Mutating a minibinder against translation initiation factor IF-3

The target was translation initiation factor IF-3 from candidate-phyla bacteria, possibly a single domain of it: MPCLRYDNRIQEFRINKQIDAPKLRVIDEAEGNLGVMDLRDALKAAEEKGLDLVLIVPTVSPPIAKITNYDKFRYQKEKEFKKQKQAQKAPDLKQIQISVKEAKNDLLTKVKKLEKFMEAGHKIEIQMTLRGREKFMKDWATMKLKEFLTLISVPYNITQEIKQGGRGMTIQIDKQR

The binder started from this sequence: PPFEFSPEQQKVVDIMINMALKAKDSQKAEVLSYLEKNYIDRWSDRPKRVFIEKFDLVWLYRN

A model of the two together, with the target as the first chain:
């Protein structure tokens, strides 16, 4: 997938005299499909209504244009596009904390919570907190973290390998497609 | 260069536009499925792909 700026921006529309096509298929906001007509006739129809001729599908012949108020049309489509981009922002990163001495029943409860987050489309960060002398037993803590992963019954991908820090270690996973 | 549908295919484009203008937002998949089954299923791959792409744009900008 090319990562061009156009993929992350609203479509730019040619309007009115910017349109360079001899014939257009025209849609009117109020009257529906007006069929194929010459550019001159399409411009006249838009002008008589005090509206704009907006080229909405330029990649076919004849191109498709819409008679509408361009300022309202663009504003509404920009607003819809921004809402879509916000809704499609990366899923929240949900945290699940575990300890090295946690009972299996408590771990299974956290697995259920983790699986709910993954089904909802969230990424998961599993944080194992190491306290006191546990900070010096990192091989053992790593083993316990890997054991926790074996309790997860749904397919998953590791998106960040085990990372060690001052308070313990973390791993990030998400739902396997 | 812009893709050009045949005269027979242009009639199907008109049907697609008319259906898209009348349909509720929730009916997009239903309308496309109807168009595929009844009109474009037997088209060659390129006209079919372009038609579906054009349908998505008309649907997006129909309001």
């Amino acid at each position: 997938m090319p990562c061009l700026r156009y993929d992350n921006r609203i479509q730019e529309f040619r309007i009115n005299k910017q349109i360079d096509a001899p014939k257009l298929r025209v849609i009117d906001e109020a009257e529906g499909n007006l069929g194929v007509m010459d550019l001159r006739d399409a411009l006249k129809a838009a002008e008589e209504k005090g509206l704009d001729l907006v080229l909405i599908v330029p990649t076919v012949s004849p191109p498709i244009a819409k008679i509408t108020n361009y300022d309202k049309f663009r504003y509404q489509k920009e607003k819809e596009f921004k809402k879509q981009k916000q809704a499609q922002k990366a899923p929240d990163l949900k945290q699940i904390q575990i300890s090295v001495k946690e009972a299996k029943n408590d771990l299974l409860t956290k697995v259920k919570k983790l699986e709910k987050f993954m089904e909802a489309g969230h990424k998961i960060e599993i944080q194992m907190t190491l306290r006191g002398r546990e900070k010096f037993m990192k091989d053992w803590a790593t083993m316990k973290l890997k054991e926790f992963l074996t309790l997860i019954s749904v397919p998953y991908n590791i998106t960040q390998e085990i990372k060690q820090g001052g308070r313990g270690m973390t791993i990030q996973i998400d739902k396997q497609r | 260069p812009p893709f050009e549908f045949s005269p027979e295919q242009q009639k199907v484009v008109d049907i697609m536009i008319n259906m898209a203008l009348k349909a509720k937002d929730s009916q997009k998949a239903e309308v496309l499925s109807y168009l595929e089954k009844n009109y474009i299923d037997r088209w060659s791959d390129r006209p079919k792909r372009v038609f579906i792409e054009k349908f998505d744009l008309v649907w997006l900008y129909r309001n």

All structures and verdicts on binding here were computed predictions, with no experiment behind them.

Step 1. The first mutation was V50A, in the binder's third helix, where Val50 had no lasting contact with the target. The variant was predicted to bind more loosely than its parent, the starting design, and was dropped. It could not be placed reliably on the target, and the contacts did not explain why.

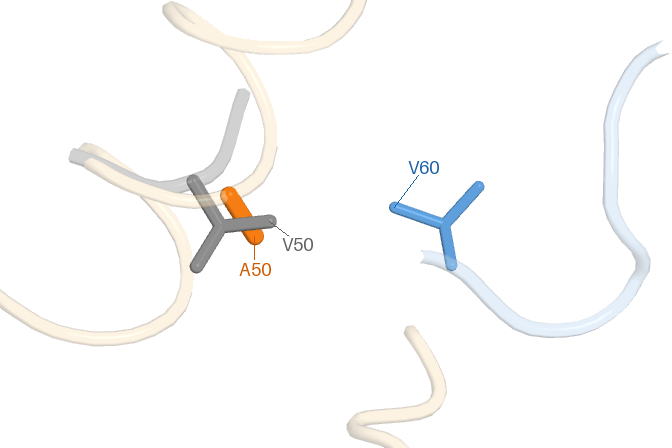
V50A laid onto the parent's pose near target Val60, with the old side chain gray, the new one orange and the target blue. These views use one predicted model apiece and draw its polar contacts as dashes; the text goes by what most predictions agree on, which may be fewer bonds.

Step 2. Q10Y changed the first helix, where Gln10 hydrogen-bonded to target Arg25 and to the backbone of target Ser61. Taken alone, this mutation was expected to make binding much less tight, so the parent stayed. No dependable pose emerged. Perhaps the rigid tyrosine ring was too bulky for this polar spot.

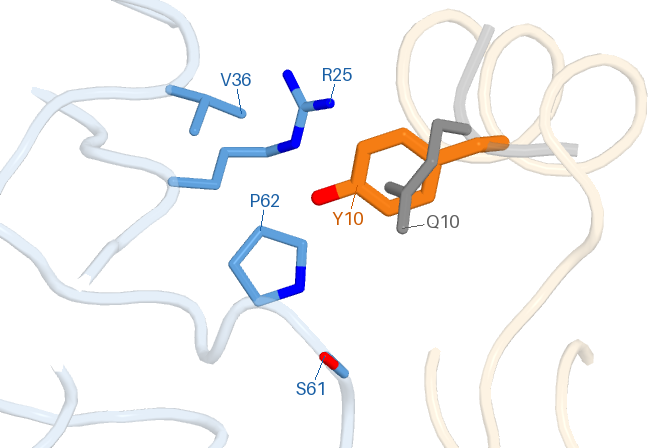
Q10Y with target Arg25, Val36, Ser61 and Pro62.

Step 3. I17P and K54R came together. The binder's Ile17 had rested against target Arg25, Ile27 and Asn33, and its Lys54 against target Val60. For predicted binding, the pair was highly detrimental and was discarded. The binder's position became uncertain. Proline tends to break helices, which made it a natural suspect, but neither mutation was tried separately.

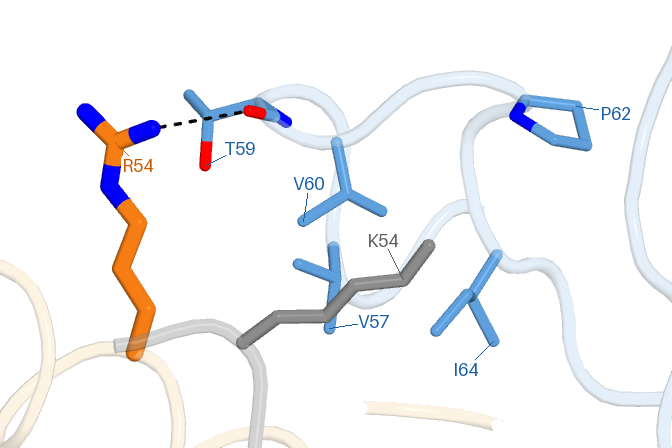
K54R with target Val57, Thr59, Val60, Pro62 and Ile64.

Step 4. Next were P2S and L21F. Pro2, in the binder's opening loop, had touched target Val60, while Leu21 in the first helix lay against target Ile27, Gly32 and Asn33. The modelled binder was likely far looser than the parent, which was retained. No trustworthy arrangement was found. Serine may have given up a hydrophobic contact, or phenylalanine may have crowded a site that fitted leucine.

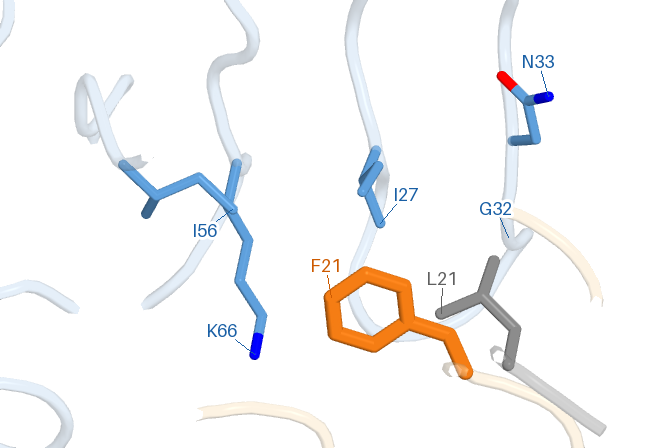
L21F laid onto the parent's pose, with target Ile27, Gly32, Asn33, Ile56 and Lys66.

Step 5. F3N altered the same loop, where Phe3 made backbone-to-backbone hydrogen bonds with target Thr59 and Ser61. This variant was predicted to hold the target less tightly than the parent and was set aside. Its pose was unresolved. Asparagine could in principle make the same backbone bonds, so the aromatic ring may have helped keep the loop in position.

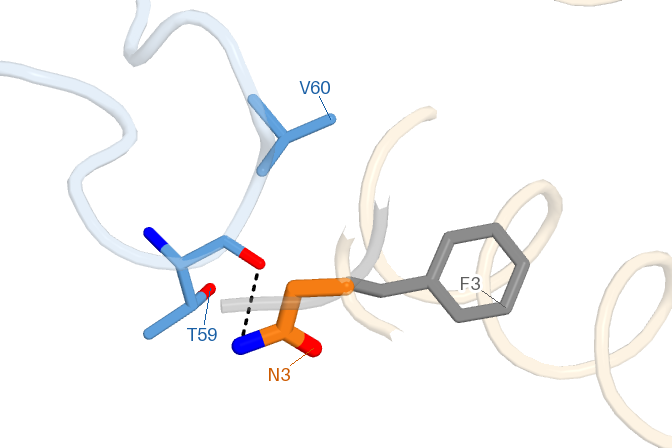
F3N beside target Thr59 and Val60.

Step 6. R62V came at the end of the third helix, where the backbone of Arg62 hydrogen-bonded to target Lys66. For computed binding, it was highly beneficial, and the variant became the parent. Val62 kept that bond, while binder Tyr61 lost a hydrogen bond to target Gln11. Plausibly, removing a positive charge beside Lys66 eased repulsion, and valine better suited the target's nearby Ile27 and Ile56.

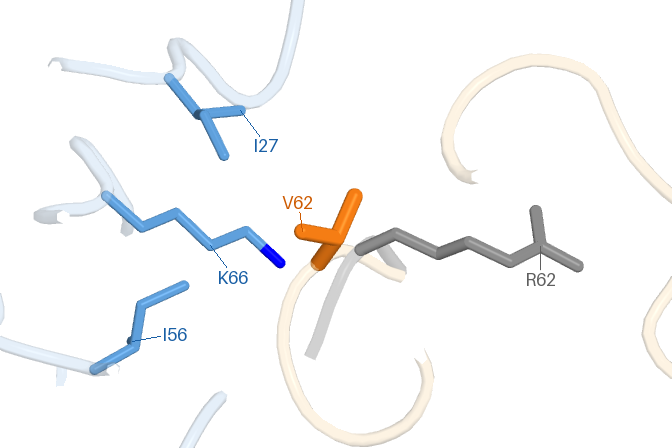
R62V with target Ile27, Ile56 and Lys66.

Step 7. Q10D was combined with V50A. Binder Gln10 had hydrogen-bonded to target Arg25 and the Ser61 backbone, and Val50 had made no consistent contact. The prediction was a tighter binder than the parent, and both mutations were carried forward. Asp10 formed a salt bridge with Arg25, while Ala50 still did not engage the target. That charge pairing was a plausible cause, since V50A alone had fared worse earlier, but Q10D was never tried by itself.

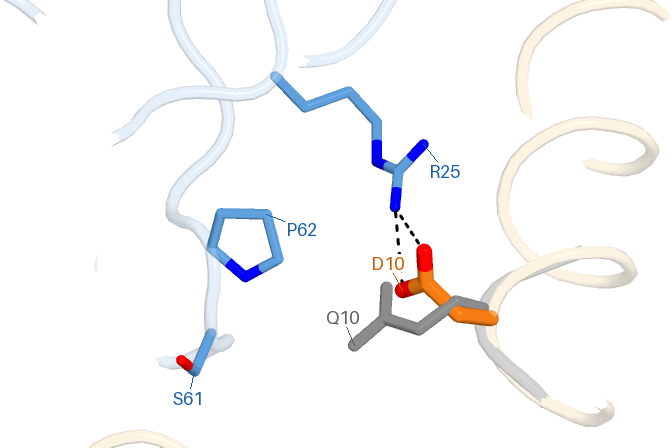
Q10D with target Arg25, Ser61 and Pro62.

Step 8. D10T and K54E followed. Binder Asp10 had been paired with target Arg25, while Lys54 by now hydrogen-bonded to target Thr59 and leaned on Thr59 and Val60. The variant was expected to bind far less tightly than the parent and was dropped. Thr10 only grazed Arg25, and Glu54 kept just the Val60 contact. Losing the salt bridge may have mattered, though its effect could not be separated from the charge reversal at position 54.

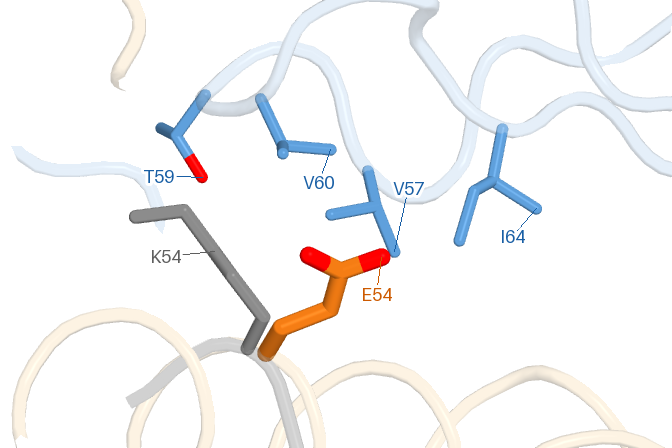
K54E with target Val57, Thr59, Val60 and Ile64.

Step 9. V62K replaced the valine whose backbone bonded to target Lys66. For predicted binding, this was strongly detrimental, and valine stayed. Lys62 preserved the bond, binder Tyr61 regained its hydrogen bond to target Gln11, and the backbone of binder Asn63 gained one to Lys66. Yet lysine, like arginine, fared much worse than valine, which suggested that a long, positive side chain was unwelcome here despite the added bonds.

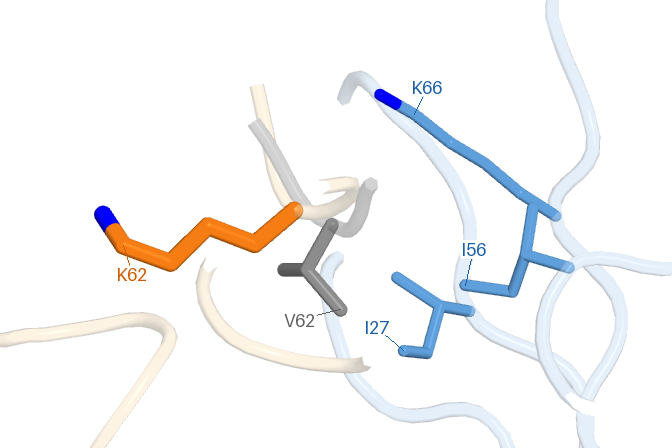
V62K with target Ile27, Ile56 and Lys66.

Step 10. N18H changed a first-helix asparagine that hydrogen-bonded to target Asn33. The computed result was a much looser binder, so the parent stood. The variant could not be positioned with any certainty. Histidine can also make hydrogen bonds, but its larger ring may not have matched the geometry of the small amide.

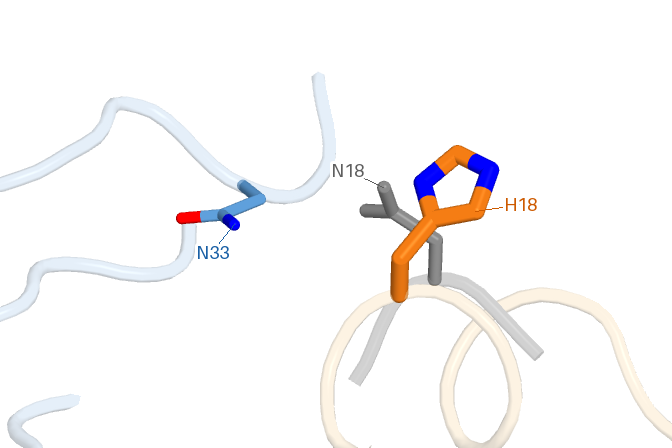
N18H beside target Asn33.

Step 11. E4Y and D10E were made together. Glu4 in the binder's loop had touched target Ser61, and Asp10 held the salt bridge to target Arg25. This variant was modelled as binding much less tightly than the parent and was not kept. Tyr4 still met Ser61, but Glu10 merely brushed target Arg25, Ser61 and Pro62. Target Thr59 also lost its contact with binder Pro2 and its backbone bond to Phe3. Glutamate may have been too long for the bridge, or either mutation may have shifted the loop.

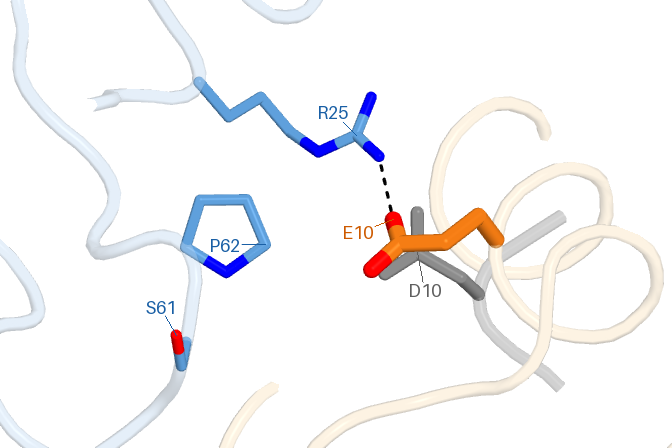
D10E with target Arg25, Ser61 and Pro62.

Step 12. D56E and L60K both lay in the third helix. Asp56 had no regular partner on the target, and the Leu60 backbone hydrogen-bonded to target Lys77. For expected binding, the combination was very harmful and was rejected. Lys60 kept the bond, Glu56 remained unengaged, and binder Asp14 settled against target Arg25. However, the binder's Pro2 left target Val60, and its Phe3 lost the backbone bonds to Thr59 and Ser61. That release of the loop may explain the result, though which mutation caused it was unclear.

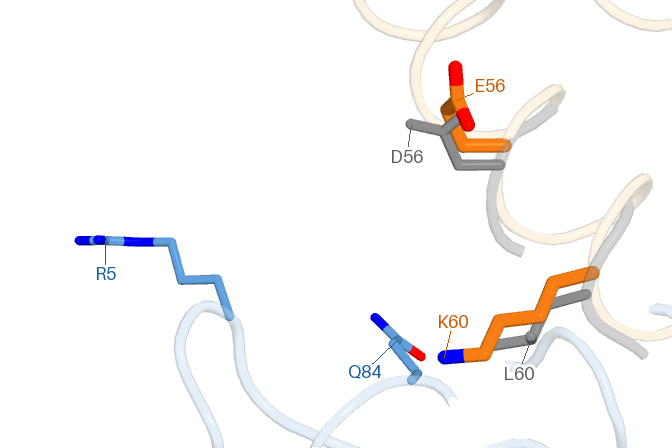
L60K and D56E with target Arg5 and Gln84.

Step 13. I17L was paired with E53D. Binder Ile17 had sat against target Arg25, Ile27 and Asn33, while Glu53 in the third helix made no persistent contact. The predicted binding was about on par with the parent, which stayed. Leu17 kept Arg25 and Ile27 and traded Asn33 for target Ile64, binder Val62 reached Ile27, and Asp53 found no partner. One hydrophobic side chain apparently stood in for another of the same size.

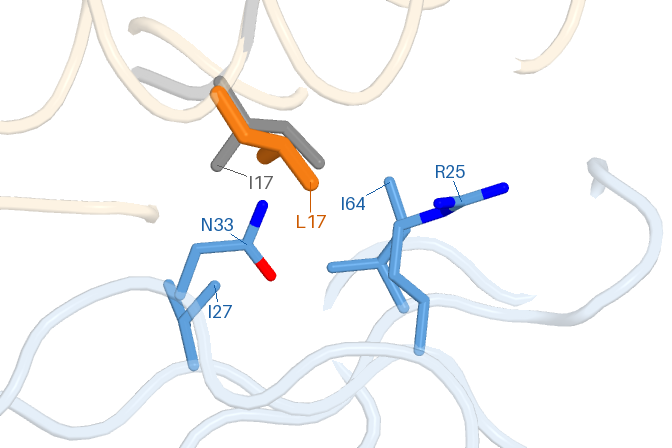
I17L with target Arg25, Ile27, Asn33 and Ile64.

Step 14. E53D was then tried singly, shortening a glutamate that had no stable hold on the target. Taken alone, it was expected to leave binding about as tight as the parent's, and it was not adopted. Asp53 likewise made no lasting contact. This implied that I17L had also been roughly neutral in the previous step.

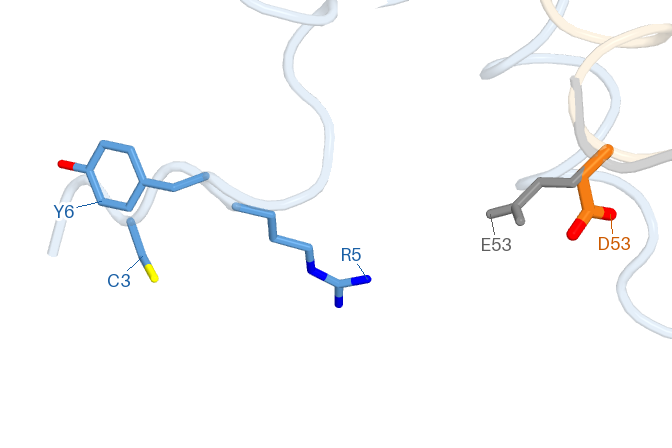
E53D with target Cys3, Arg5 and Tyr6.

Step 15. K54A removed the third-helix lysine that hydrogen-bonded to target Thr59 and lay against Thr59 and Val60. For modelled binding, this was beneficial, and the variant became the parent. Ala54 only skimmed target Val57 and Val60, but binder Glu53 now met Thr59, and Val62 met target Ile27. The binder's Pro2 let go of Thr59, its Glu4 left Ser61, and its Val62 lost the backbone bond to Lys66. A small, uncharged side chain may have let the helix seat more comfortably, although the contacts gave no clear answer.

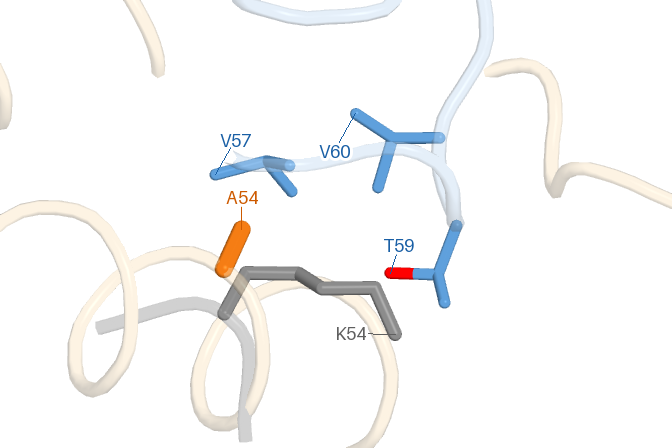
K54A with target Val57, Thr59 and Val60.

Step 16. E53Y replaced the glutamate that now rested on target Thr59. The computed binder was likely level with the parent, so Glu53 remained. Tyr53 lay against the same threonine. With aspartate and tyrosine both tolerated, this position seemed to need neither a particular size nor a charge.

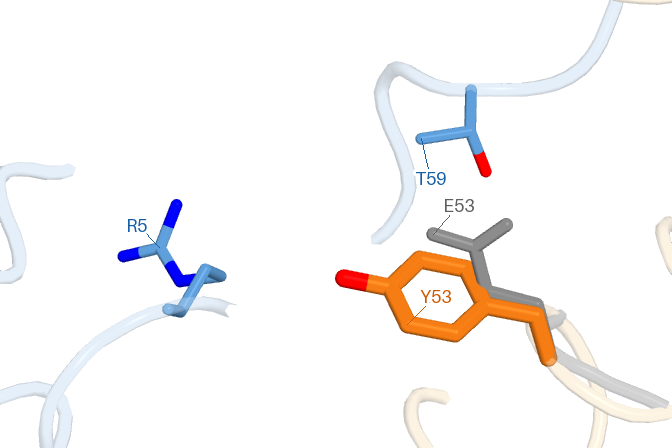
E53Y with target Arg5 and Thr59.

Step 17. F3Y added a hydroxyl to binder Phe3, whose backbone paired with those of target Thr59 and Ser61. The variant was predicted to bind about as tightly as the parent, which was kept. Tyr3 maintained the pairing, and binder Tyr61 picked up a hydrogen bond to target Gln11. Set beside F3N, this suggested that either aromatic ring could support the loop.

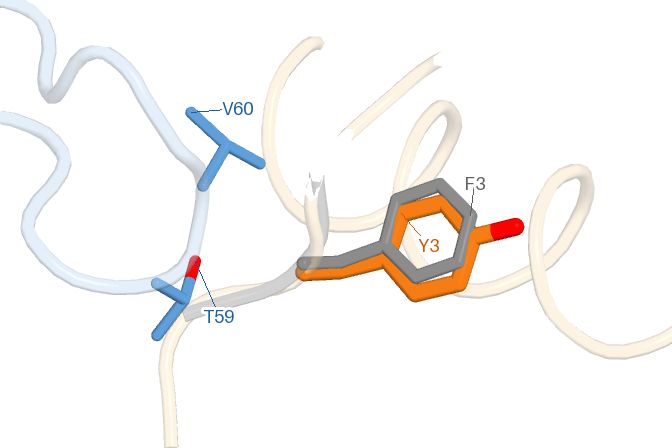
F3Y beside target Thr59 and Val60.

Step 18. D14G removed a first-helix side chain that made a salt bridge with target Arg25 and a hydrogen bond to Asn33. For predicted binding, it was neutral, and the parent stayed. Gly14 bonded to Asn33 through its backbone. Binder Val13 left Arg25, but the Asp10 backbone bonded to it, while binder Glu4 touched target Ser61 and Phe5 paired with that serine's backbone. These adjustments may have offset the missing bridge.

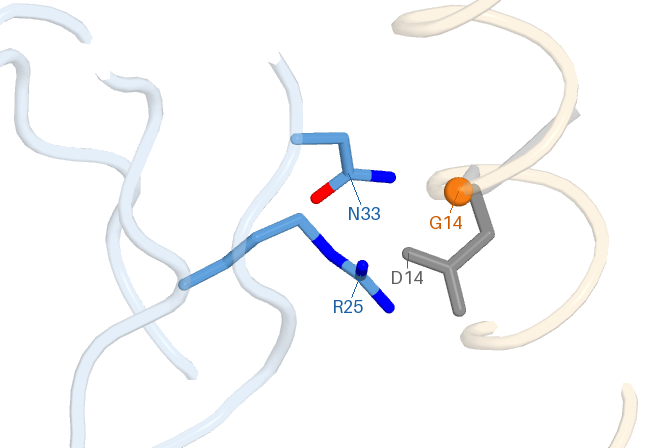
D14G with target Arg25 and Asn33.

The best design overall came from step 15 and carried Q10D, V50A, K54A and R62V. It was predicted to bind far better than the start, with a confidently modelled interface.

Its sequence was: PPFEFSPEQDKVVDIMINMALKAKDSQKAEVLSYLEKNYIDRWSDRPKRAFIEAFDLVWLYVN

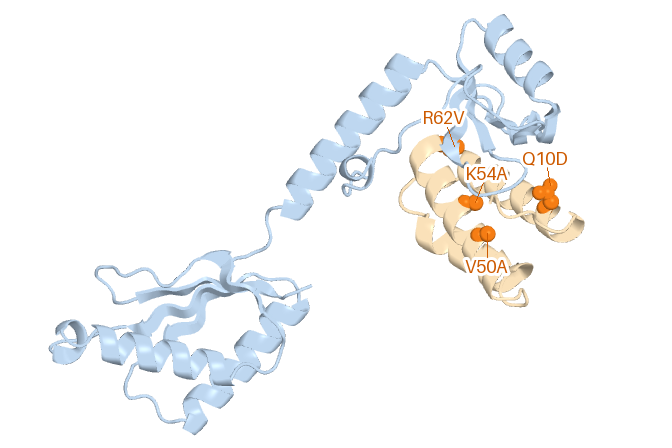
The whole final complex, with the target pale blue, the binder pale orange and the side chains that differ from the start as orange spheres.

So what did this target want from a binder? Along the first helix, the predictions favored a short acidic residue, Asp10, facing target Arg25. Tyrosine there fared much worse, as did threonine and glutamate, although those two came with other mutations. The salt bridge from binder Asp14 to the same arginine appeared dispensable. Aliphatic side chains at binder positions 17 and 21 covered target Ile27, with isoleucine or leucine acceptable at 17, and asparagine at 18 was strongly preferred over histidine opposite target Asn33.

In the opening loop, the predictions favored an aromatic residue at position 3, with its backbone paired to target Thr59 and Ser61, and with the binder's Pro2 and Phe5 against target Val60. In the third helix they favored compact, uncharged side chains: alanine at 54, and valine at 62 beside target Ile27. Position 53 was permissive. Binder Leu57 rested on target Val57, and Tyr61 lay among target Phe13, Ile56, Phe73 and Lys77, but neither was mutated, so their value was inferred from the structure alone.

The clearest thing to avoid, by these predictions, was arginine or lysine at position 62, near target Lys66. Variants carrying proline at 17, phenylalanine at 21 or lysine at 60 also fared poorly, though each had a second mutation that may have shared the blame.